Q: What is the target, and where does the binder sit?

A: It is the sulfur carrier subunit of molybdopterin synthase from Gammaproteobacteria. The binder, an antibody Fv, is modelled against a patch of helices and loops.

Q: Here is the target sequence: MALVCFNASLEKHAGCANLTVAAQNYRALLEELTQRLPQLTQEVLTPLALVIDGEIVQEPFLADFSADAELHFIEKIAAG

And here is the starting binder: VH: QVQLQESGAGLVKPSETLSLTCGVAGGSISRNVWSWIRQPPGKGLEWIGEISRRGITSYNPSLKSRVTISVDTSKSQFSLKLSSVTAADTAVYYCARLEQLSDKGPTLDYWGQGTLVTVSS VL: DIQMTQSPSILSASVGDRVTITCRASQSISSWLAWYQQKPGKAPTLVIYDASSLYSGVPSRFSGTESGTEFTLTISSLQPDDFATYYCQQTYGSALTFGQGTKLEIK

Computed backbone of the complex, before any changes:
Amino acid sequence: MALVCFNASLEKHAGCANLTVAAQNYRALLEELTQRLPQLTQEVLTPLALVIDGEIVQEPFLADFSADAELHFIEKIAAG
Amino acid sequence: QVQLQESGAGLVKPSETLSLTCGVAGGSISRNVWSWIRQPPGKGLEWIGEISRRGITSYNPSLKSRVTISVDTSKSQFSLKLSSVTAADTAVYYCARLEQLSDKGPTLDYWGQGTLVTVSS
Amino acid sequence: DIQMTQSPSILSASVGDRVTITCRASQSISSWLAWYQQKPGKAPTLVIYDASSLYSGVPSRFSGTESGTEFTLTISSLQPDDFATYYCQQTYGSALTFGQGTKLEIK
């Protein structure tokens, strides 16, 4: 299962430092996280970039990842 | 220009497996996500599912137990199998590309012409 | 699943009319909504993406707007080529869903 690691800001919404997920793509990831962690909403997550095994994906909507990936959310470069 | 073309048997017997292939030309199948959509005659569109080049699938929950989508990147093709068909599975079947045209959500920008599959004795 | 409720099911109009078609999502989907046009016997074609962005080659008489979970497709001056069935689609959830369609007919 993939591992999601939350930064301090997201940890407040999630209530945990990390979580394993069955999802293997971004859209499935959003659905699984928001269902299991109701305070972690799609509106909190969708402005963020996804880091997949250390590779930053600024626009992750079509991204997929292996079942054992390590995932982090980080701030995008904000559009004006 | 990307071109998509559905192929496969147009007539399938009840309880058997519907099998279709989509060929992709004029572009790389390395674009991440490819979709199947169907439309029963005179009715609306229903998304069946999708597959990435890496083979990661997502399926319509109502069809998930009967659907298998696969990809063959060496042939620039992806395929649909729908098992245990009934007359309710009679539809025009489309393949399409899910693409991100901006920094927002994706859309289905290229569609095949569609192929009618009839489920009948 | 995110449900898309499209209205009306059938819309009768004349050439030159301004028409609107509405789609409502069962939850917030941001701007992740597309509009498709489908003529009889043909595949759907993309008209609007990101709720309001015109796809390449689509006439400027087509426009899309959003307010909360309600999305609207407008044709400002209906042309004969515009009589077709229109579908909205959300791409926010992991399962993509379409509205049931609006058939735009000549009056």

How do they meet?

A: Every structure and outcome here comes from computation, with nothing measured. Numbering is sequential along each chain. Heavy-chain Glu50 and Arg54 form salt bridges with target Arg27 and Asp64, respectively. Heavy-chain Val33, Leu98 and Pro106 gather around target Leu62, and light-chain Trp32 rests on target Phe61.

Q: Could heavy-chain serine 58 to asparagine boost binding?

A: No, predicted binding stays about level. Serine only grazes target Asn25, while the longer amide hydrogen-bonds to it. That bond brings no clear gain here, so the starting design remains the running best.

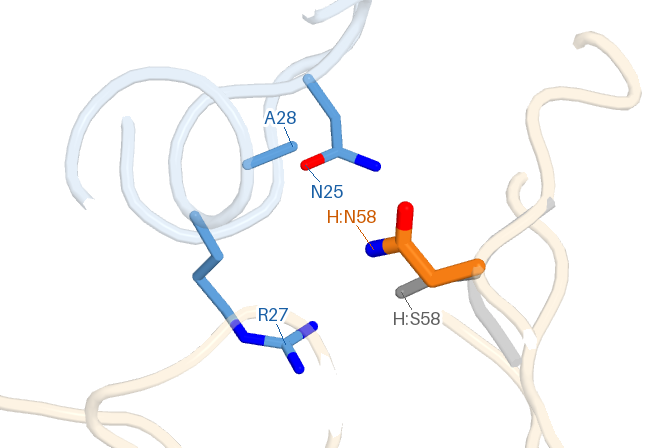
Heavy-chain serine 58 (gray) to asparagine (orange), with target Asn25, Arg27 and Ala28 (blue). In every panel, a dashed line is a polar contact in that particular model; the discussion ignores those that don't recur across predictions.

Q: Is light-chain tyrosine 92 to phenylalanine likely to gain or lose affinity?

A: Likely neither; predicted affinity holds. Removing the hydroxyl costs a hydrogen bond to target Gln42, but the ring still leans on that residue, which may suffice in this design. Tyrosine stays.

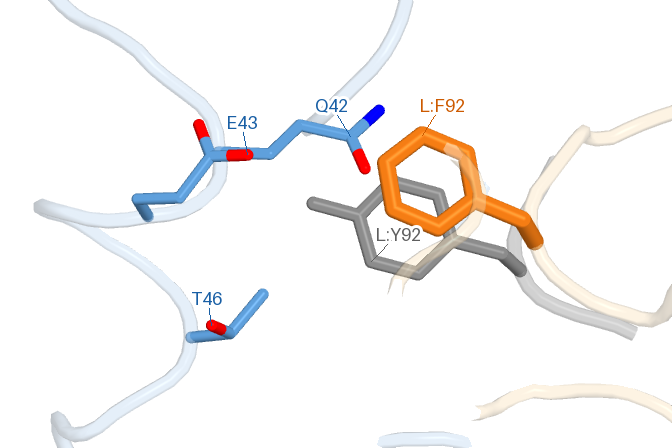
Light-chain tyrosine 92 to phenylalanine, with target Gln42, Glu43 and Thr46.

Q: Can heavy-chain proline 106 to aspartate be regarded as beneficial?

A: No, it is predicted to be detrimental and is dropped. Proline lies against target Leu62, whereas the variant cannot be placed reliably. A charge probably suits this hydrophobic spot poorly, and the loop may also miss proline's rigidity.

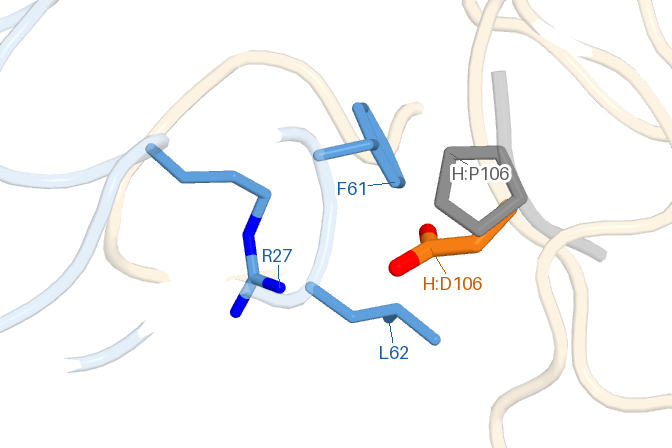
Heavy-chain proline 106 to aspartate, with target Arg27, Phe61 and Leu62.

Q: Could light-chain glycine 93 to valine strengthen binding?

A: No, it is expected to reduce binding, so glycine stays. Glycine just brushes target Arg27, and the variant's position is uncertain. A branched side chain may crowd CDR-L3 or restrict its backbone.

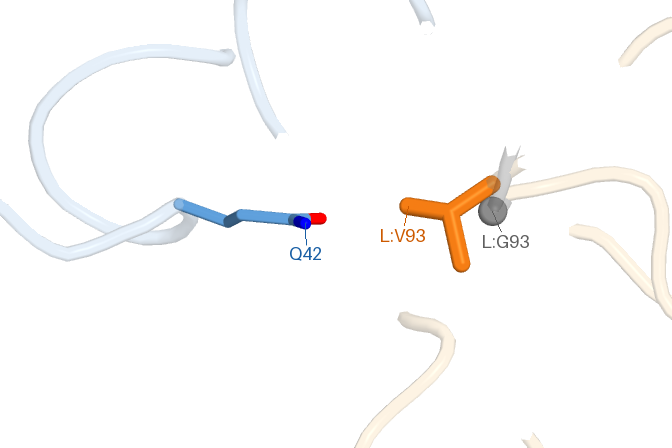
Light-chain glycine 93 to valine, overlaid on the earlier design's pose, with target Gln42.

Q: Does heavy-chain isoleucine 56 to tyrosine gain or lose affinity?

A: Neither, by prediction, and it is not kept. Isoleucine touches target Gln24 and Asp64. Tyrosine retains only the former, while the heavy-chain Arg54 backbone gains a hydrogen bond to the latter, perhaps an even trade.

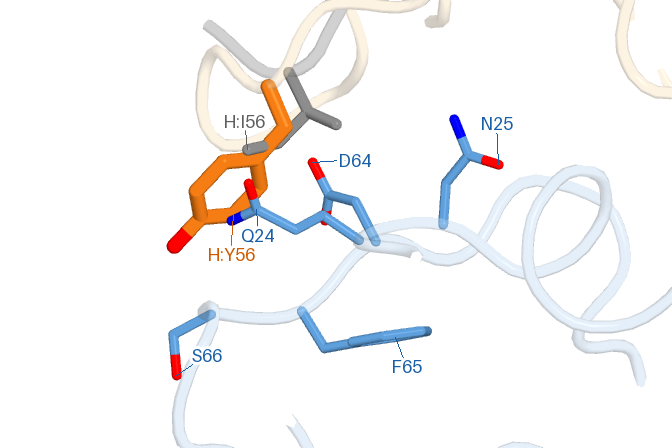
Heavy-chain isoleucine 56 to tyrosine, with target Gln24, Asn25 and Asp64.

Q: Is heavy-chain isoleucine 56 to lysine beneficial?

A: No, it is modelled as inconsequential, so isoleucine stays. Lysine still lies against target Asp64 and replaces packing on target Gln24 with a hydrogen bond. This position seems to tolerate quite different side chains.

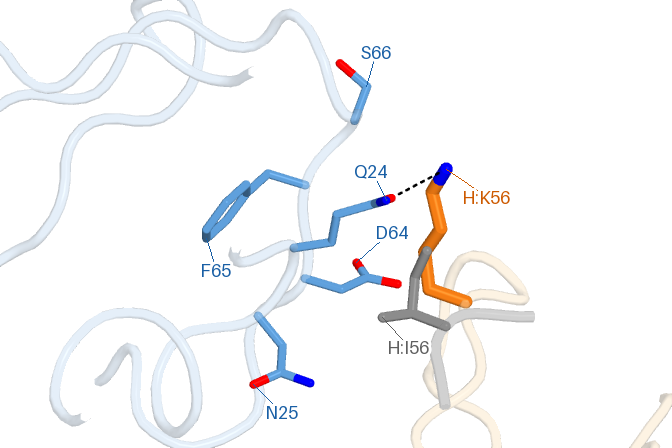
Heavy-chain isoleucine 56 to lysine, with target Gln24, Asn25 and Asp64.

Q: Could heavy-chain asparagine 32 to isoleucine boost binding?

A: No, computed binding stays level, and the edit is set aside. Neither residue at this CDR-H1 position touches the target consistently. Hydrogen bonds appear from heavy-chain Arg54 to the target Asp64 backbone and from heavy-chain Ser58 to target Asn25, without evident benefit.

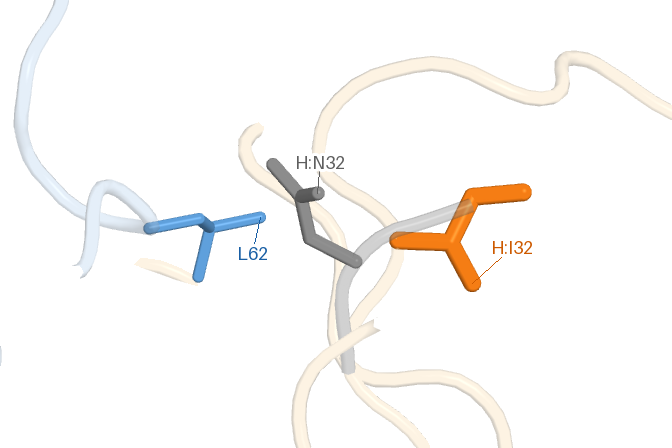
Heavy-chain asparagine 32 to isoleucine, with target Leu62.

Q: Is light-chain serine 94 to tyrosine likely to gain or lose affinity?

A: It is predicted to gain affinity and becomes the running best. Serine's hydrogen bond to target Glu31 goes, but the backbone bond to target Arg27 remains, and the ring spreads across target Arg27, Ala28 and Glu31. Covering more of that helix plausibly helps. Elsewhere, light-chain Leu96 now meets target Arg27, while target Asn25 gains packing from heavy-chain Ile56 and a hydrogen bond from heavy-chain Ser58.

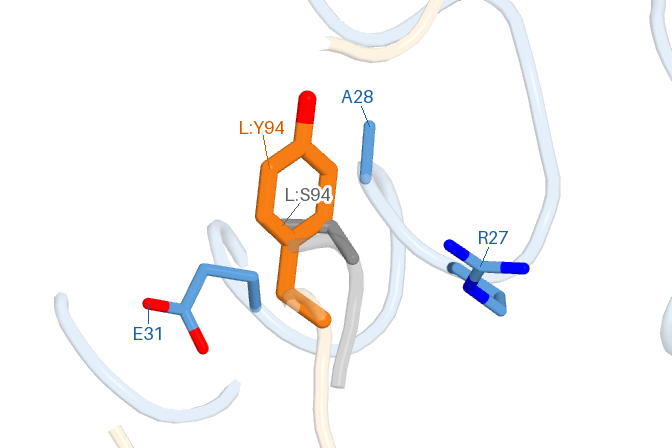
Light-chain serine 94 to tyrosine, with target Arg27, Ala28 and Glu31.

Q: Can heavy-chain serine 52 to arginine be considered beneficial?

A: No, it is predicted to be highly detrimental and is discarded. Serine nestles against target Asp64 and hydrogen-bonds to it; the variant has no dependable placement. Despite its complementary charge, arginine is probably too large for the space.

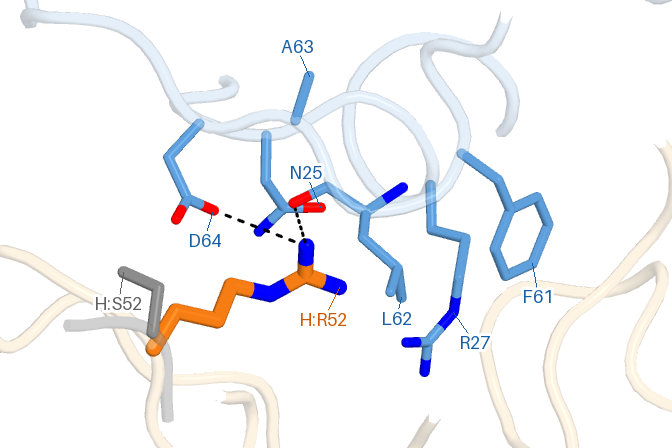
Heavy-chain serine 52 to arginine, with target Asn25, Leu62 and Asp64.

Q: Could heavy-chain glutamate 99 to phenylalanine improve binding?

A: No, predicted binding falls, so glutamate stays. Both residues merely skim target Leu62, but heavy-chain Pro106 loses its contact with that leucine, and light-chain Trp32 parts from target Thr46. The ring may disturb CDR-H3 and its neighbours.

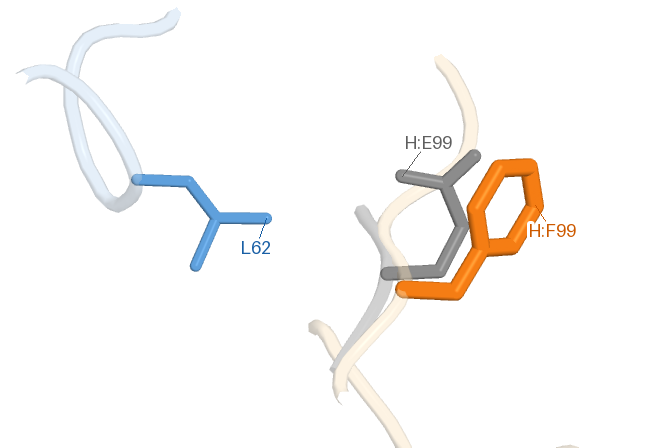
Heavy-chain glutamate 99 to phenylalanine, with target Leu62.

Q: Does light-chain tyrosine 92 to histidine gain or lose affinity?

A: It is expected to lose a great deal and is rejected. Tyrosine rests on target Gln42 and hydrogen-bonds to it through its own backbone; with histidine, no trustworthy arrangement emerges. A smaller, more polar ring may be unable to sustain that packing.

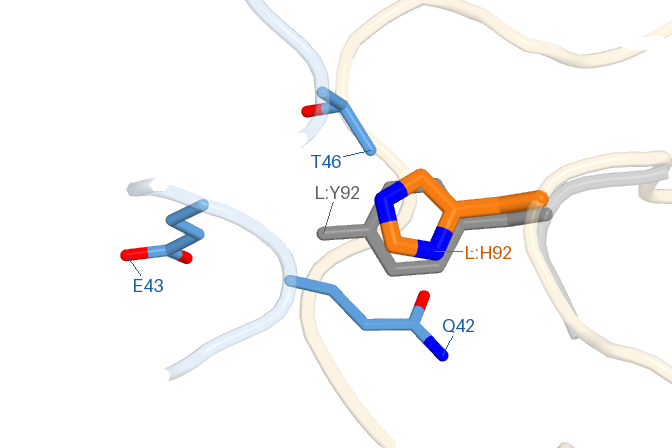
Light-chain tyrosine 92 to histidine, with target Gln42, Glu43 and Thr46.

Q: Is heavy-chain arginine 54 to threonine beneficial?

A: No, it is computed to be detrimental, and arginine stays. Arginine lies along target Asp64 and forms a salt bridge, whereas threonine offers only a hydrogen bond. The lost charge and reach probably account for the decline.

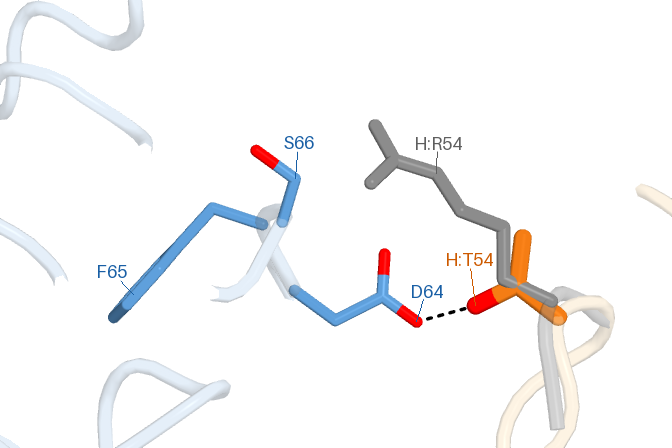
Heavy-chain arginine 54 to threonine, with target Asp64, Phe65 and Ser66.

Q: Could light-chain tyrosine 94 to phenylalanine boost binding?

A: No, modelled binding stays about level, and tyrosine is retained. Phenylalanine covers the same target Arg27, Ala28 and Glu31 and keeps the backbone hydrogen bond, suggesting that the hydroxyl adds little.

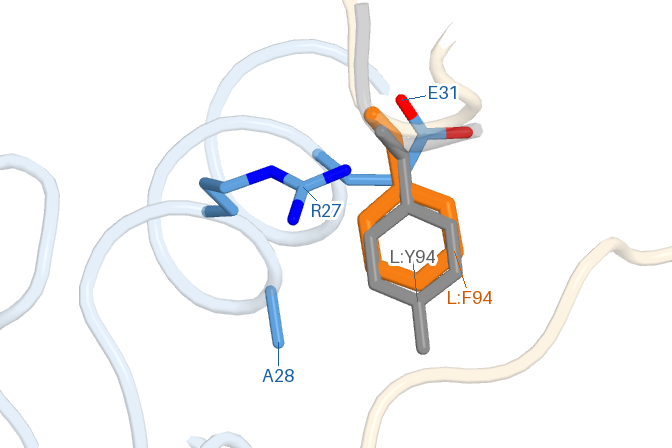
Light-chain tyrosine 94 to phenylalanine, with target Arg27, Ala28 and Glu31.

Q: On the current running best, does heavy-chain serine 58 to asparagine gain or lose affinity?

A: It gains predicted affinity and is carried forward. Both residues hydrogen-bond to target Asn25, so the contacts do not explain the gain. The same edit is neutral before light-chain Tyr94 arrives, which suggests that its value depends on the surrounding interface.

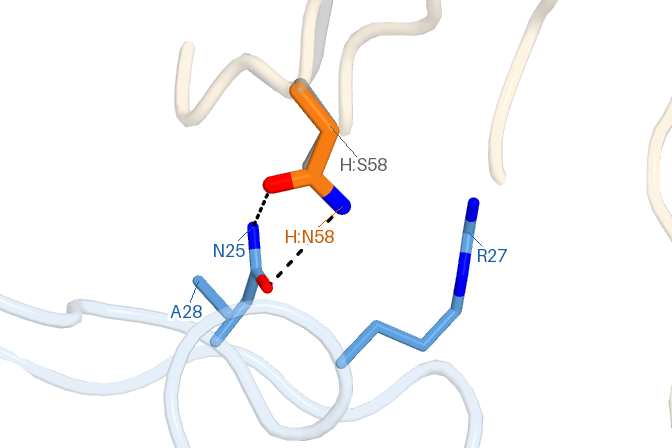
Heavy-chain serine 58 to asparagine, with target Asn25, Arg27 and Ala28.

Q: Can light-chain tyrosine 92 to phenylalanine be regarded as beneficial in this setting?

A: No, it is now predicted to be detrimental, so tyrosine stays. Phenylalanine touches target Gln42 and adds target Thr46, and heavy-chain Arg54 reaches target Phe65, but the backbone hydrogen bond to target Gln42 disappears. The hydroxyl, dispensable at the start, may now help position the loop.

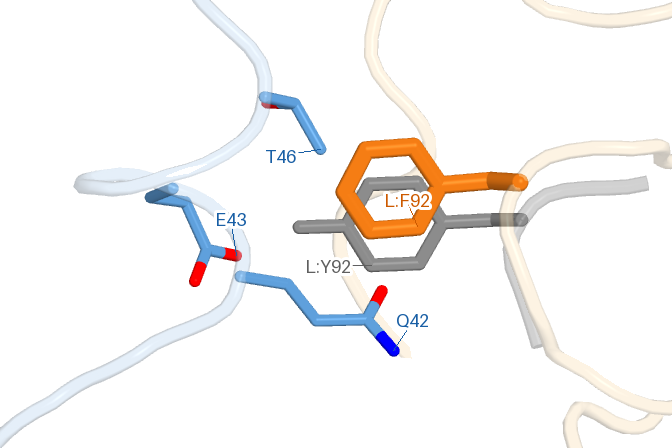
Light-chain tyrosine 92 to phenylalanine, with target Gln42, Glu43 and Thr46.

Q: Could light-chain tyrosine 94 to leucine strengthen binding?

A: No, predicted binding drops sharply, and the edit is discarded. Leucine keeps the contacts with target Arg27, Ala28 and Glu31, but its neighbours change. Light-chain Tyr92 trades its backbone bond to target Gln42 for a hydrogen bond to target Glu43. Target Arg27 gains a bond from the light-chain Gly93 backbone but loses light-chain Leu96. A flat ring may seat this loop in a way that branched leucine cannot.

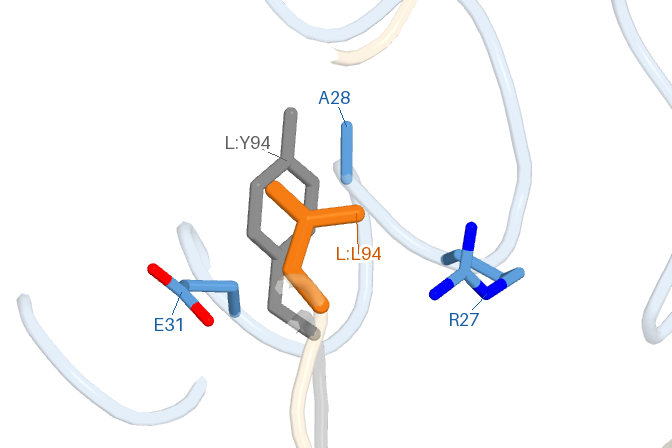
Light-chain tyrosine 94 to leucine, with target Arg27, Ala28 and Glu31.

Q: Is light-chain leucine 96 to phenylalanine likely to gain or lose affinity?

A: It is expected to gain affinity and becomes the running best. Leucine contacts target Arg27, while phenylalanine also reaches target Phe61. The larger ring plausibly fills space between the target's helix and its hydrophobic loop.

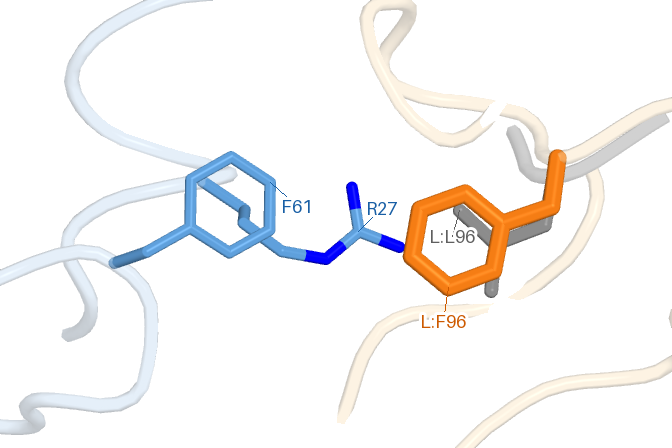
Light-chain leucine 96 to phenylalanine, with target Arg27 and Phe61.

Q: Which design is best overall?

A: It combines light-chain serine 94 to tyrosine, heavy-chain serine 58 to asparagine and light-chain leucine 96 to phenylalanine. It is predicted to bind far better than the start, with a confidently modelled interface.

Its sequence is: VH: QVQLQESGAGLVKPSETLSLTCGVAGGSISRNVWSWIRQPPGKGLEWIGEISRRGITNYNPSLKSRVTISVDTSKSQFSLKLSSVTAADTAVYYCARLEQLSDKGPTLDYWGQGTLVTVSS VL: DIQMTQSPSILSASVGDRVTITCRASQSISSWLAWYQQKPGKAPTLVIYDASSLYSGVPSRFSGTESGTEFTLTISSLQPDDFATYYCQQTYGYAFTFGQGTKLEIK

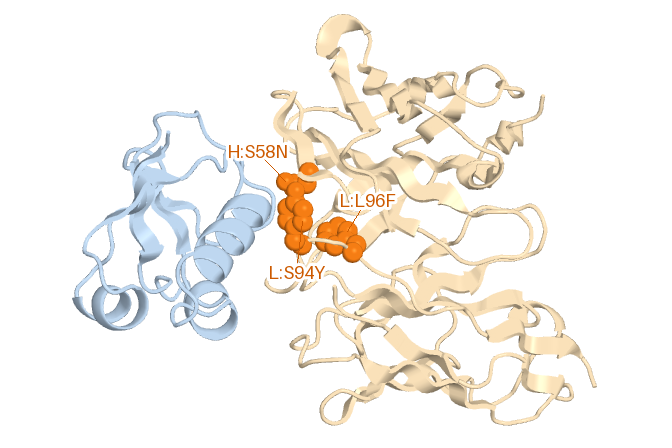
The final complex, with the target pale blue, the binder pale orange and the changed side chains as orange spheres.

Q: What does this target want from a binder?

A: In the light chain, the predictions favor aromatic rings: tyrosine or phenylalanine at 94 over target Arg27, Ala28 and Glu31, phenylalanine at 96 reaching target Phe61, and tyrosine at 92 against target Gln42.

In the heavy chain, they favor small Ser52 and positive Arg54 at target Asp64, Pro106 at target Leu62, and Asn58 at target Asn25 once light-chain Tyr94 is present. Heavy-chain position 56 is permissive. Heavy-chain Val33, Glu50 and Leu98 and light-chain Trp32 also form the interface, though no trial tests them.

The predictions argue against arginine at 52, threonine at 54, phenylalanine at 99 and aspartate at 106 in the heavy chain. In the light chain, they disfavor valine at 93, leucine at 94 and histidine at 92, where even phenylalanine is costly in the improved interface.